Nanobody design against a DUF2200 domain-containing protein

Target sequence: MDKGKIYNMDFKKIYPLLVSKAEKKGRSMNEVDQVINWLTGYSAGEIKKAAASSMTYGDFFRNAPRPNPDRYMIKGTVCGVRVEDIEEPLMREIRYLDKLVDELAKGKPMEKILRTPQQRERLAEGREKISDGQKGL

Starting nanobody: QVQLVETGGGLVQAGGSLRLSCATSGFTFSIAMMGWYRQAPGKERELVASIDYYGLTFYADSVKGRFTISRDNAKNTISLEMNSLKPDDTAVYYCNIKLDDDEGTDNWGQGTQVTVSS

Predicted structure:
Amino acid sequence: MDKGKIYNMDFKKIYPLLVSKAEKKGRSMNEVDQVINWLTGYSAGEIKKAAASSMTYGDFFRNAPRPNPDRYMIKGTVCGVRVEDIEEPLMREIRYLDKLVDELAKGKPMEKILRTPQQRERLAEGREKISDGQKGL
Amino acid sequence: QVQLVETGGGLVQAGGSLRLSCATSGFTFSIAMMGWYRQAPGKERELVASIDYYGLTFYADSVKGRFTISRDNAKNTISLEMNSLKPDDTAVYYCNIKLDDDEGTDNWGQGTQVTVSS
Repeated sequence: MDKGKIYNMDFKKIYPLLVSKAEKKGRSMNEVDQVINWLTGYSAGEIKKAAASSMTYGDFFRNAPRPNPDRYMIKGTVCGVRVEDIEEPLMREIRYLDKLVDELAKGKPMEKILRTPQQRERLAEGREKISDGQKGL
Repeated sequence: QVQLVETGGGLVQAGGSLRLSCATSGFTFSIAMMGWYRQAPGKERELVASIDYYGLTFYADSVKGRFTISRDNAKNTISLEMNSLKPDDTAVYYCNIKLDDDEGTDNWGQGTQVTVSS
């Protein structure tokens, strides 16, 4: 099964791929770490340790110190799937991270990527929409 | 420059099999999502199968269970194994980088013709 395969891949092999996707578009490793921290609660130091270890990608998410309850606000398509439509919990976590890194790569401001209910409300109240969905490089 | 070279097409009877191959260069293959597309005469190009940088696959409903996409990062290639071919599979087949928002390059190869006779 394709999904079982990804859960058993080493995080050390995956993390550089995510960083490369962001860096190709002028974003930084630090910004990838901030996205991972927001999603999972892992600190930059913990991410480094995980990337230097034999931790699997599945276990990276299973052992997340503090999964962010606001992650359910992540919506939209990445890698051909709508993330909100994914039923299998572990795959949904993986695709949440893929979606956030995709938003980095597309130039979205960090404050829009790291969702909060208050942030979304301020945007809806008529703030200029100059950063929503803008910028692919 | 991105280069995409499709091979492996041909004429085959219904129920037969073909294996398509796509040689790529000019981009970082290991972080790219790749797709196979097809275009029949008078139709729009449609996605047939895709494979992401984890190796996870997607298939159009019309080919699910019959087609298999794979990638070889060492050779910078993708392949499409096509089994149980039907006349409706007749098309020119193309590979390309698959972009989620599709605002990237519109750089297509010549494609490879697949013709399935009844």

The target site combines helical residues, including I6, L17, K21, R95, D98 and K106, with loops at the N-terminus and T77 to V81. Numbering is sequential along each chain, with no antibody scheme. All structures and binding outcomes here are computed, not measured. Each candidate modifies the incumbent, the best nanobody so far.

Candidate 1. L56Y and T57Y are in CDR2, where L56 rests against target I6 and M91 and T57 makes no lasting contact. The short version: likely much worse binding. No reliable pose emerges. A tyrosine may be too bulky for the leucine's place, though either change could be responsible.

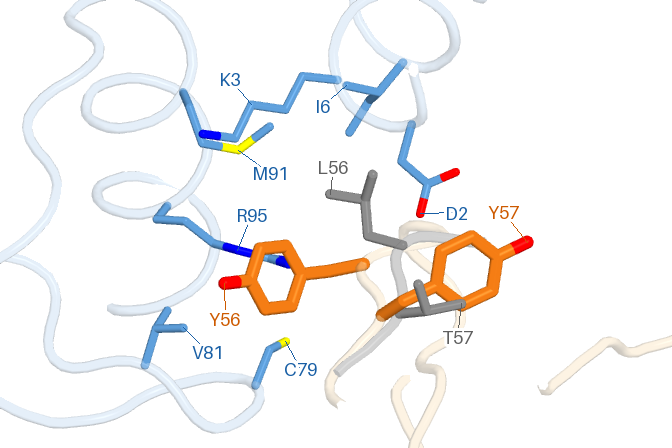
L56Y and T57Y overlaid on the earlier pose near target I6 and M91, with old side chains gray, new ones orange and target residues blue. Throughout, dashed lines are the polar contacts of just the one model drawn; a bond that most other predictions lack is treated as absent in the text.

Candidate 2. Y54V replaces a CDR2 tyrosine that lies against target I6, I14, Y57, I94 and D98 and hydrogen-bonds to Y57 and D98. Predicted affinity after Y54V: sharply reduced. The binder finds no dependable placement. Valine probably cannot fill this largely hydrophobic pocket, and it has no hydroxyl for the polar partners.

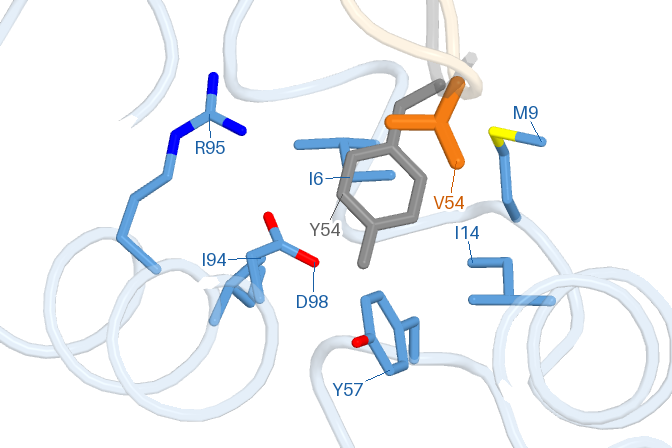
Y54V among target I6, I14, Y57, I94 and D98.

Candidate 3. Y54N and L56I alter the same tyrosine and the leucine beside target I6 and M91. The pair: a far worse binder, by prediction. The pose is uncertain. Asparagine can hydrogen-bond but presumably lacks the ring's reach and surface; the effect of I56 cannot be separated.

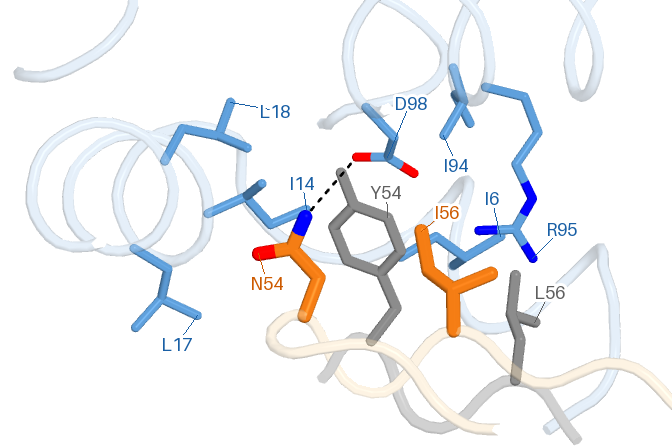
Y54N and L56I near target I6, I14, I94 and D98.

Candidate 4. Y54V comes with T57I, replacing the pocket tyrosine and a threonine without steady contacts. Entry for this pair: relative to the incumbent, modelled binding deteriorates greatly. Again no pose is trustworthy. Y54V alone does the same, so I57 shows no sign of compensating.

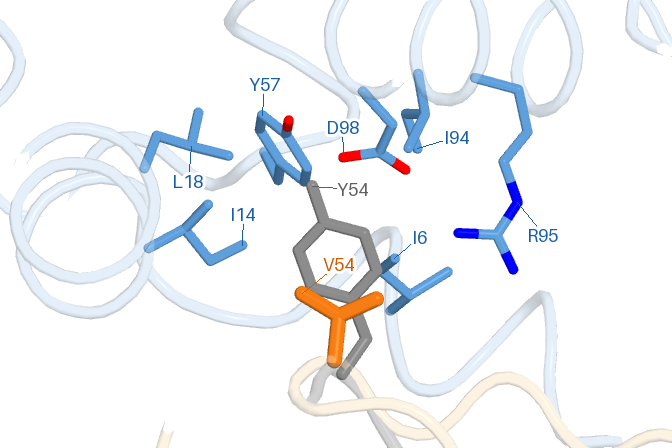
Y54V overlaid on the earlier pose near target I6, Y57 and D98.

Candidate 5. T57P alone changes that noncontacting CDR2 threonine. Relative to the incumbent, it makes the predicted interaction stronger and is carried forward. P57 only grazes target M1, and binder I31 loses target S20, so contacts do not explain the gain. Proline might restrain the loop.

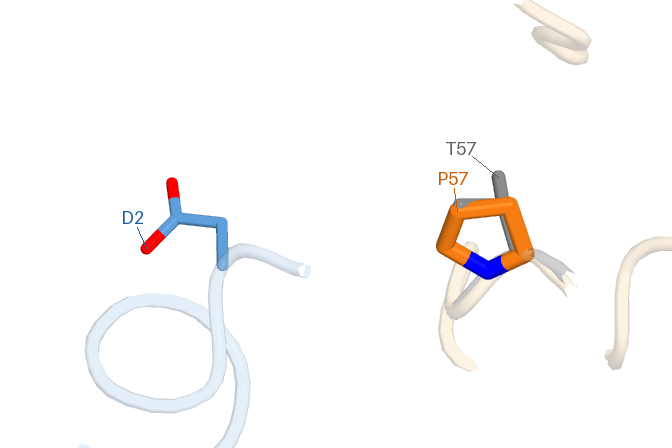
T57P near target D2.

Candidate 6. F58I replaces a CDR2 residue with no stable contact; D100T replaces a CDR3 aspartate that forms a salt bridge with target K106 but sits near the like-charged target D102. The short version: likely better binding, and both are kept. I58 meets target G80, and T100 lies against target A105 and K106. Binder I31 regains target S20, while binder L99 gains packing and a backbone hydrogen bond with target K21. Added packing and relieved repulsion could both contribute.

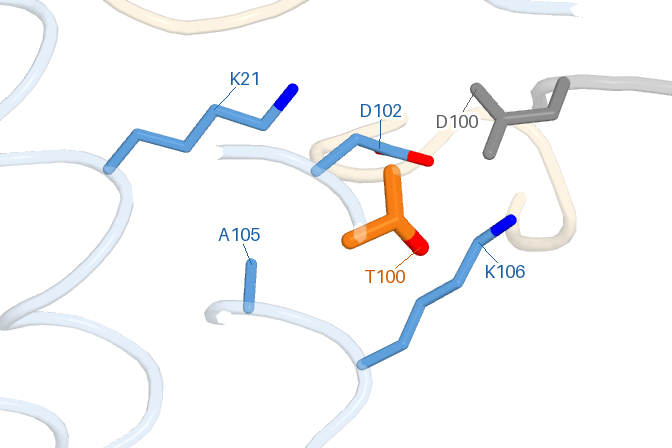
D100T near target D102, A105 and K106, with the old binder overlaid on the new pose.

Candidate 7. Y53S removes a CDR2 ring that touches target L18 and hydrogen-bonds to target D98; T100D replaces the threonine against target A105 and K106. Computed affinity: reduced. S53 has no steady partner. D100 recovers its salt bridge, but binder L99 loses target K21 and K24. The ion pair apparently cannot offset these losses.

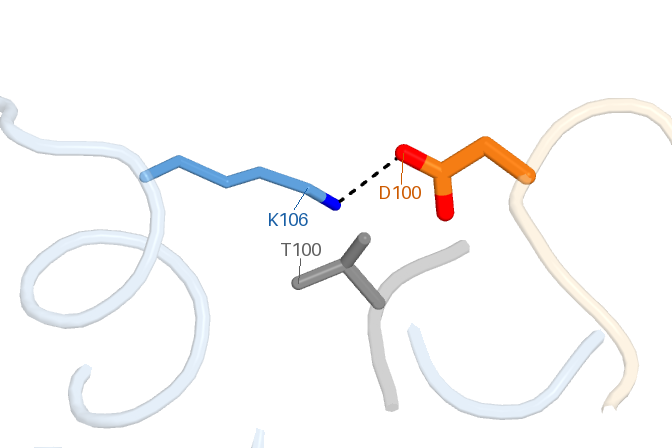
T100D beside target K106, with the old binder overlaid on the new pose.

Candidate 8. T100V and D101S change adjacent CDR3 residues. T100 touches target A105 and K106; D101 touches target V78 and makes hydrogen bonds involving the target C79 backbone and target D102. Together: a much worse predicted binder. V100 only brushes target K106, S101 disengages, and binder L99 again loses target K21 and K24. The loop seems to loosen as a unit.

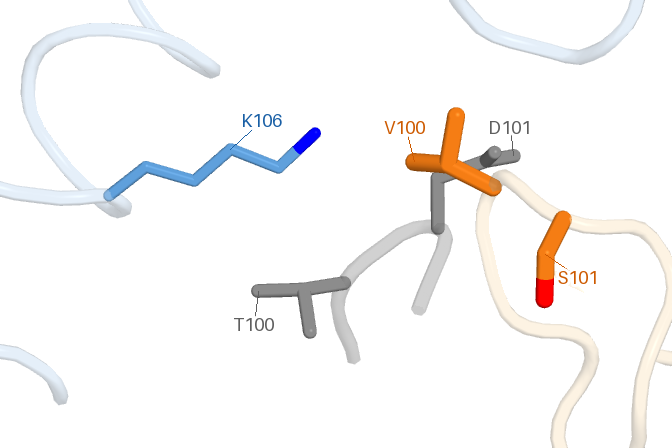
D101S and T100V near target K106, with the old binder overlaid on the new pose.

Candidate 9. S30R and M33V are in CDR1, where S30 skims target L17 and M33 contacts target C79. Entry for this pair: predicted binding improves, giving a new incumbent. R30 packs against L17 and V33 retains C79, although binder D101 loses its bond to the C79 backbone. Arginine's long aliphatic stem may help, but neither change is tested alone.

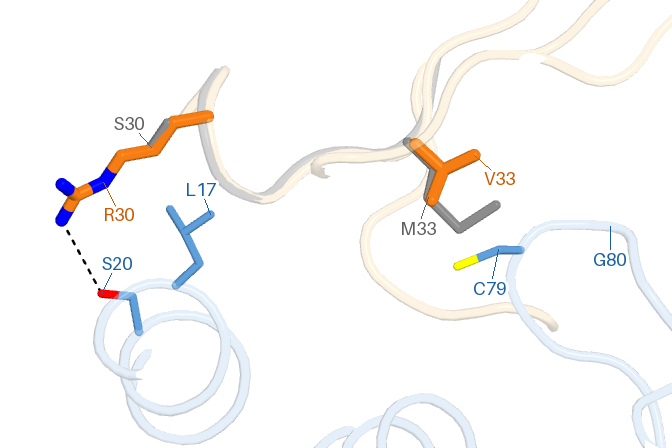
M33V and S30R near target L17, S20, C79 and G80.

Candidate 10. K98R changes a CDR3 lysine with no persistent target contact. It leaves the modelled interaction about as strong as the incumbent's and is not adopted. R98 just reaches target C79 and G80, while binder P57 loses target M1. A swap that preserves charge at the margin plausibly matters little.

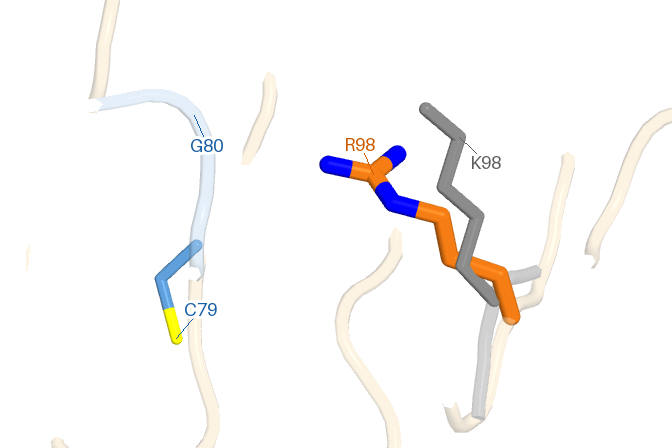
K98R beside target C79 and G80.

Candidate 11. R30G and P57G remove side chains resting on target L17 and M1, respectively. The short version: likely worse binding. G30 scarcely touches L17, G57 has no regular contact, and binder D101 now sits near the like-charged target D102. Lost packing or extra flexibility could be the cause.

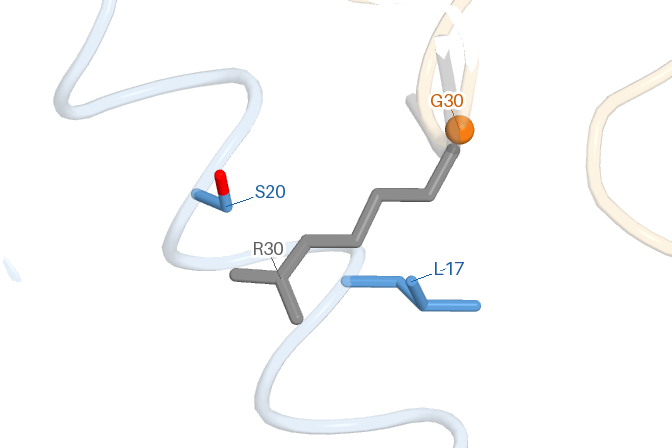
R30G near target L17 and S20.

Candidate 12. Y53F deletes only the hydroxyl from a tyrosine that now contacts target C79 and D98, hydrogen-bonding to the latter. Expected affinity after Y53F: reduced. F53 lies against target L17 instead, although binder Y54 and L56 gain target M9 and M1, respectively. The hydroxyl probably holds the ring toward D98.

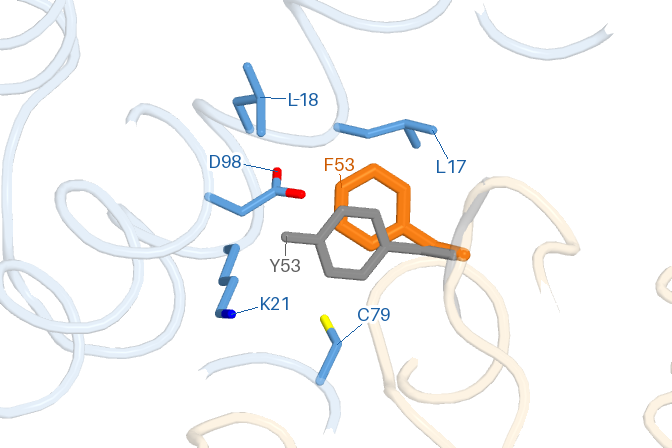
Y53F among target L17, C79 and D98.

Candidate 13. P57T and T100N replace the proline on target M1 and the threonine on target A105 and K106. The pair: essentially no change in predicted binding, so the incumbent stays. T57 lightly touches M1, and N100 grazes target K106 and L137. Binder L99 loses its target K21 bond and K25 contact, and binder D101 loses target T77. These thinner contacts do not account for the tie.

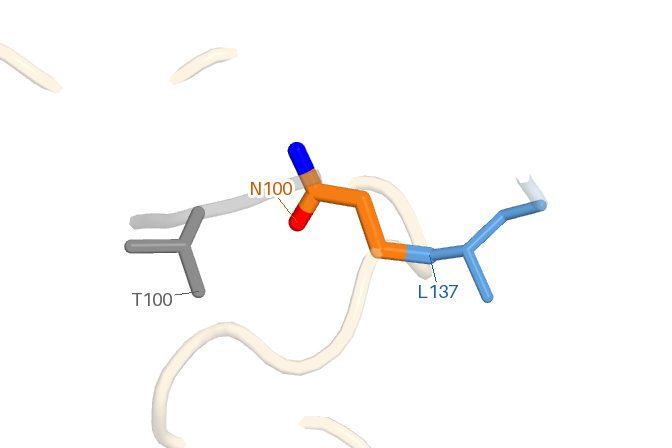
T100N near target L137, with the old binder overlaid on the new pose.

Candidate 14. L99I and D101Y are in CDR3. L99 contacts target K24 and K25 and bonds through its backbone to target K21; D101 contacts target T77 and V78, with a backbone bond to target D102. Entry for this pair: computed binding deteriorates steeply. Both bonds survive, but I99 loses K24, and Y101 lies on target V78 and C79. Binder Y53 loses C79 and binder I58 loses target G80, suggesting that the added ring crowds its neighbours off this loop.

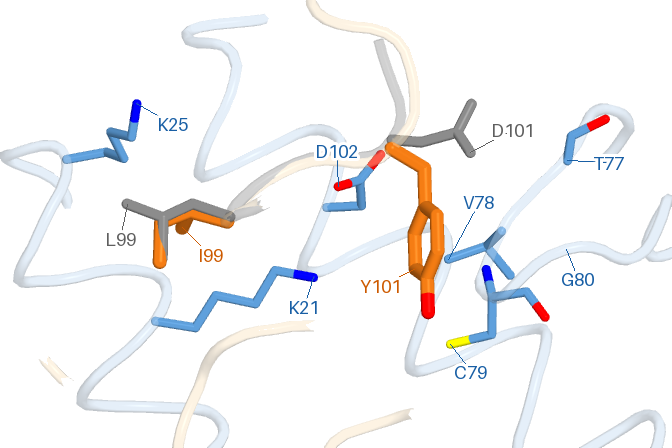
D101Y and L99I near target K21, K25, V78 and C79.

Candidate 15. Y53F and P57S alter the tyrosine bonded to target D98 and the proline on target M1. Relative to the incumbent, they make the predicted interaction weaker. F53 again settles on target L17, and S57 has no lasting contact. Binder D101 loses target T77 and nears the acidic target D102. The missing hydroxyl could suffice as an explanation, given candidate 12.

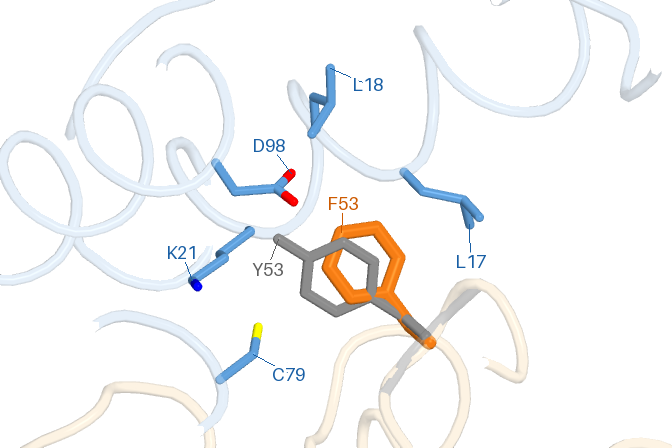
Y53F near target L17, K21 and D98.

Candidate 16. M34V changes a noncontacting CDR1 residue; L99Y replaces the leucine along target K21, K24 and K25. The short version: likely better binding, and both are carried forward. V34 stays off the target, while Y99 keeps K24 and the backbone bond to K21. Binder T28 gains a hydrogen bond to K24, binder I31 gains a backbone bond to K21, and binder Y53 takes up target L17 as binder R30 leaves it. Either change might reseat CDR1 along the helix.

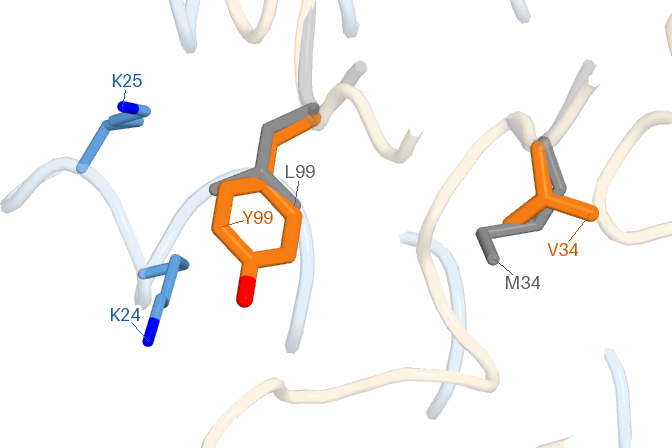
L99Y and M34V with target K24 and K25.

Candidate 17. I31L changes the CDR1 residue on target S20, K21 and K24; Y53Q replaces the ring spanning target L17, K21, C79 and D98. Predicted affinity: greatly reduced. L31 touches only target L17 and S20, and Q53 barely reaches C79 and D98. Binder Y54 loses target M9 and its bond to target Y57, so the disturbance appears to spread into the pocket.

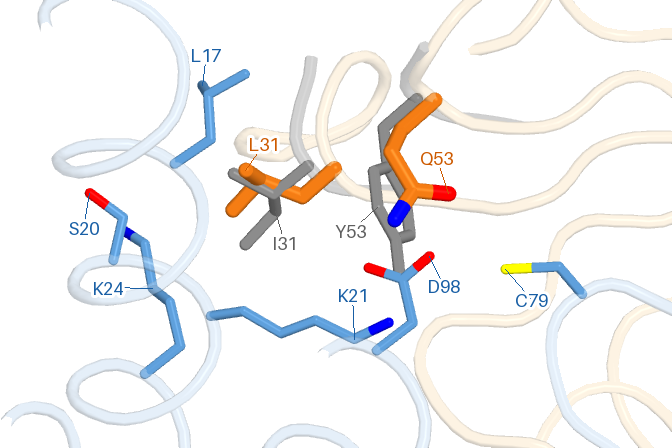
I31L and Y53Q among target L17, S20, K21, C79 and D98.

The best design overall is candidate 16, carrying S30R, M33V, M34V, T57P, F58I, D100T and L99Y. It is predicted to bind far better than the start, with a confidently modelled interface.

Final nanobody: QVQLVETGGGLVQAGGSLRLSCATSGFTFRIAVVGWYRQAPGKERELVASIDYYGLPIYADSVKGRFTISRDNAKNTISLEMNSLKPDDTAVYYCNIKYTDDEGTDNWGQGTQVTVSS

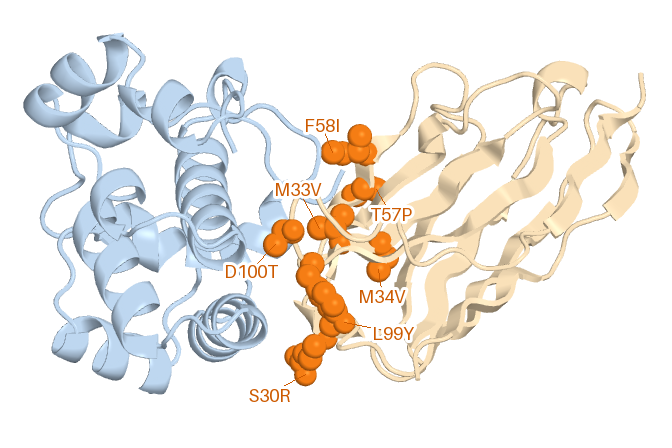
The final complex, with the target pale blue, the binder pale orange and side chains that differ from the start as orange spheres.

For this target, the predictions favor two CDR2 tyrosines: binder Y54 filling the pocket around target I6, I14 and I94, and binder Y53 beside it, both hydrogen-bonded to target D98. These have the clearest support from single changes. Nearby, binder D52 pairs with target R95, though it is never varied, and aliphatic binder L56 and I58 cover target I6, M91, G80 and V81. Binder P57 helps in the starting background but may be replaceable later.

With less direct evidence, the predictions favor binder I31 and Y99 along target K21 and K24, supported by a hydrogen bond from binder T28. They also favor a small, neutral polar residue at binder 100 and aspartate at 101, with binder E103 pairing with target K25. They argue against shrinking either CDR2 tyrosine or removing the hydroxyl at 53. Bulky rings at binder 56 or 101 and glycines at 30 and 57 also fare poorly, though only in paired changes.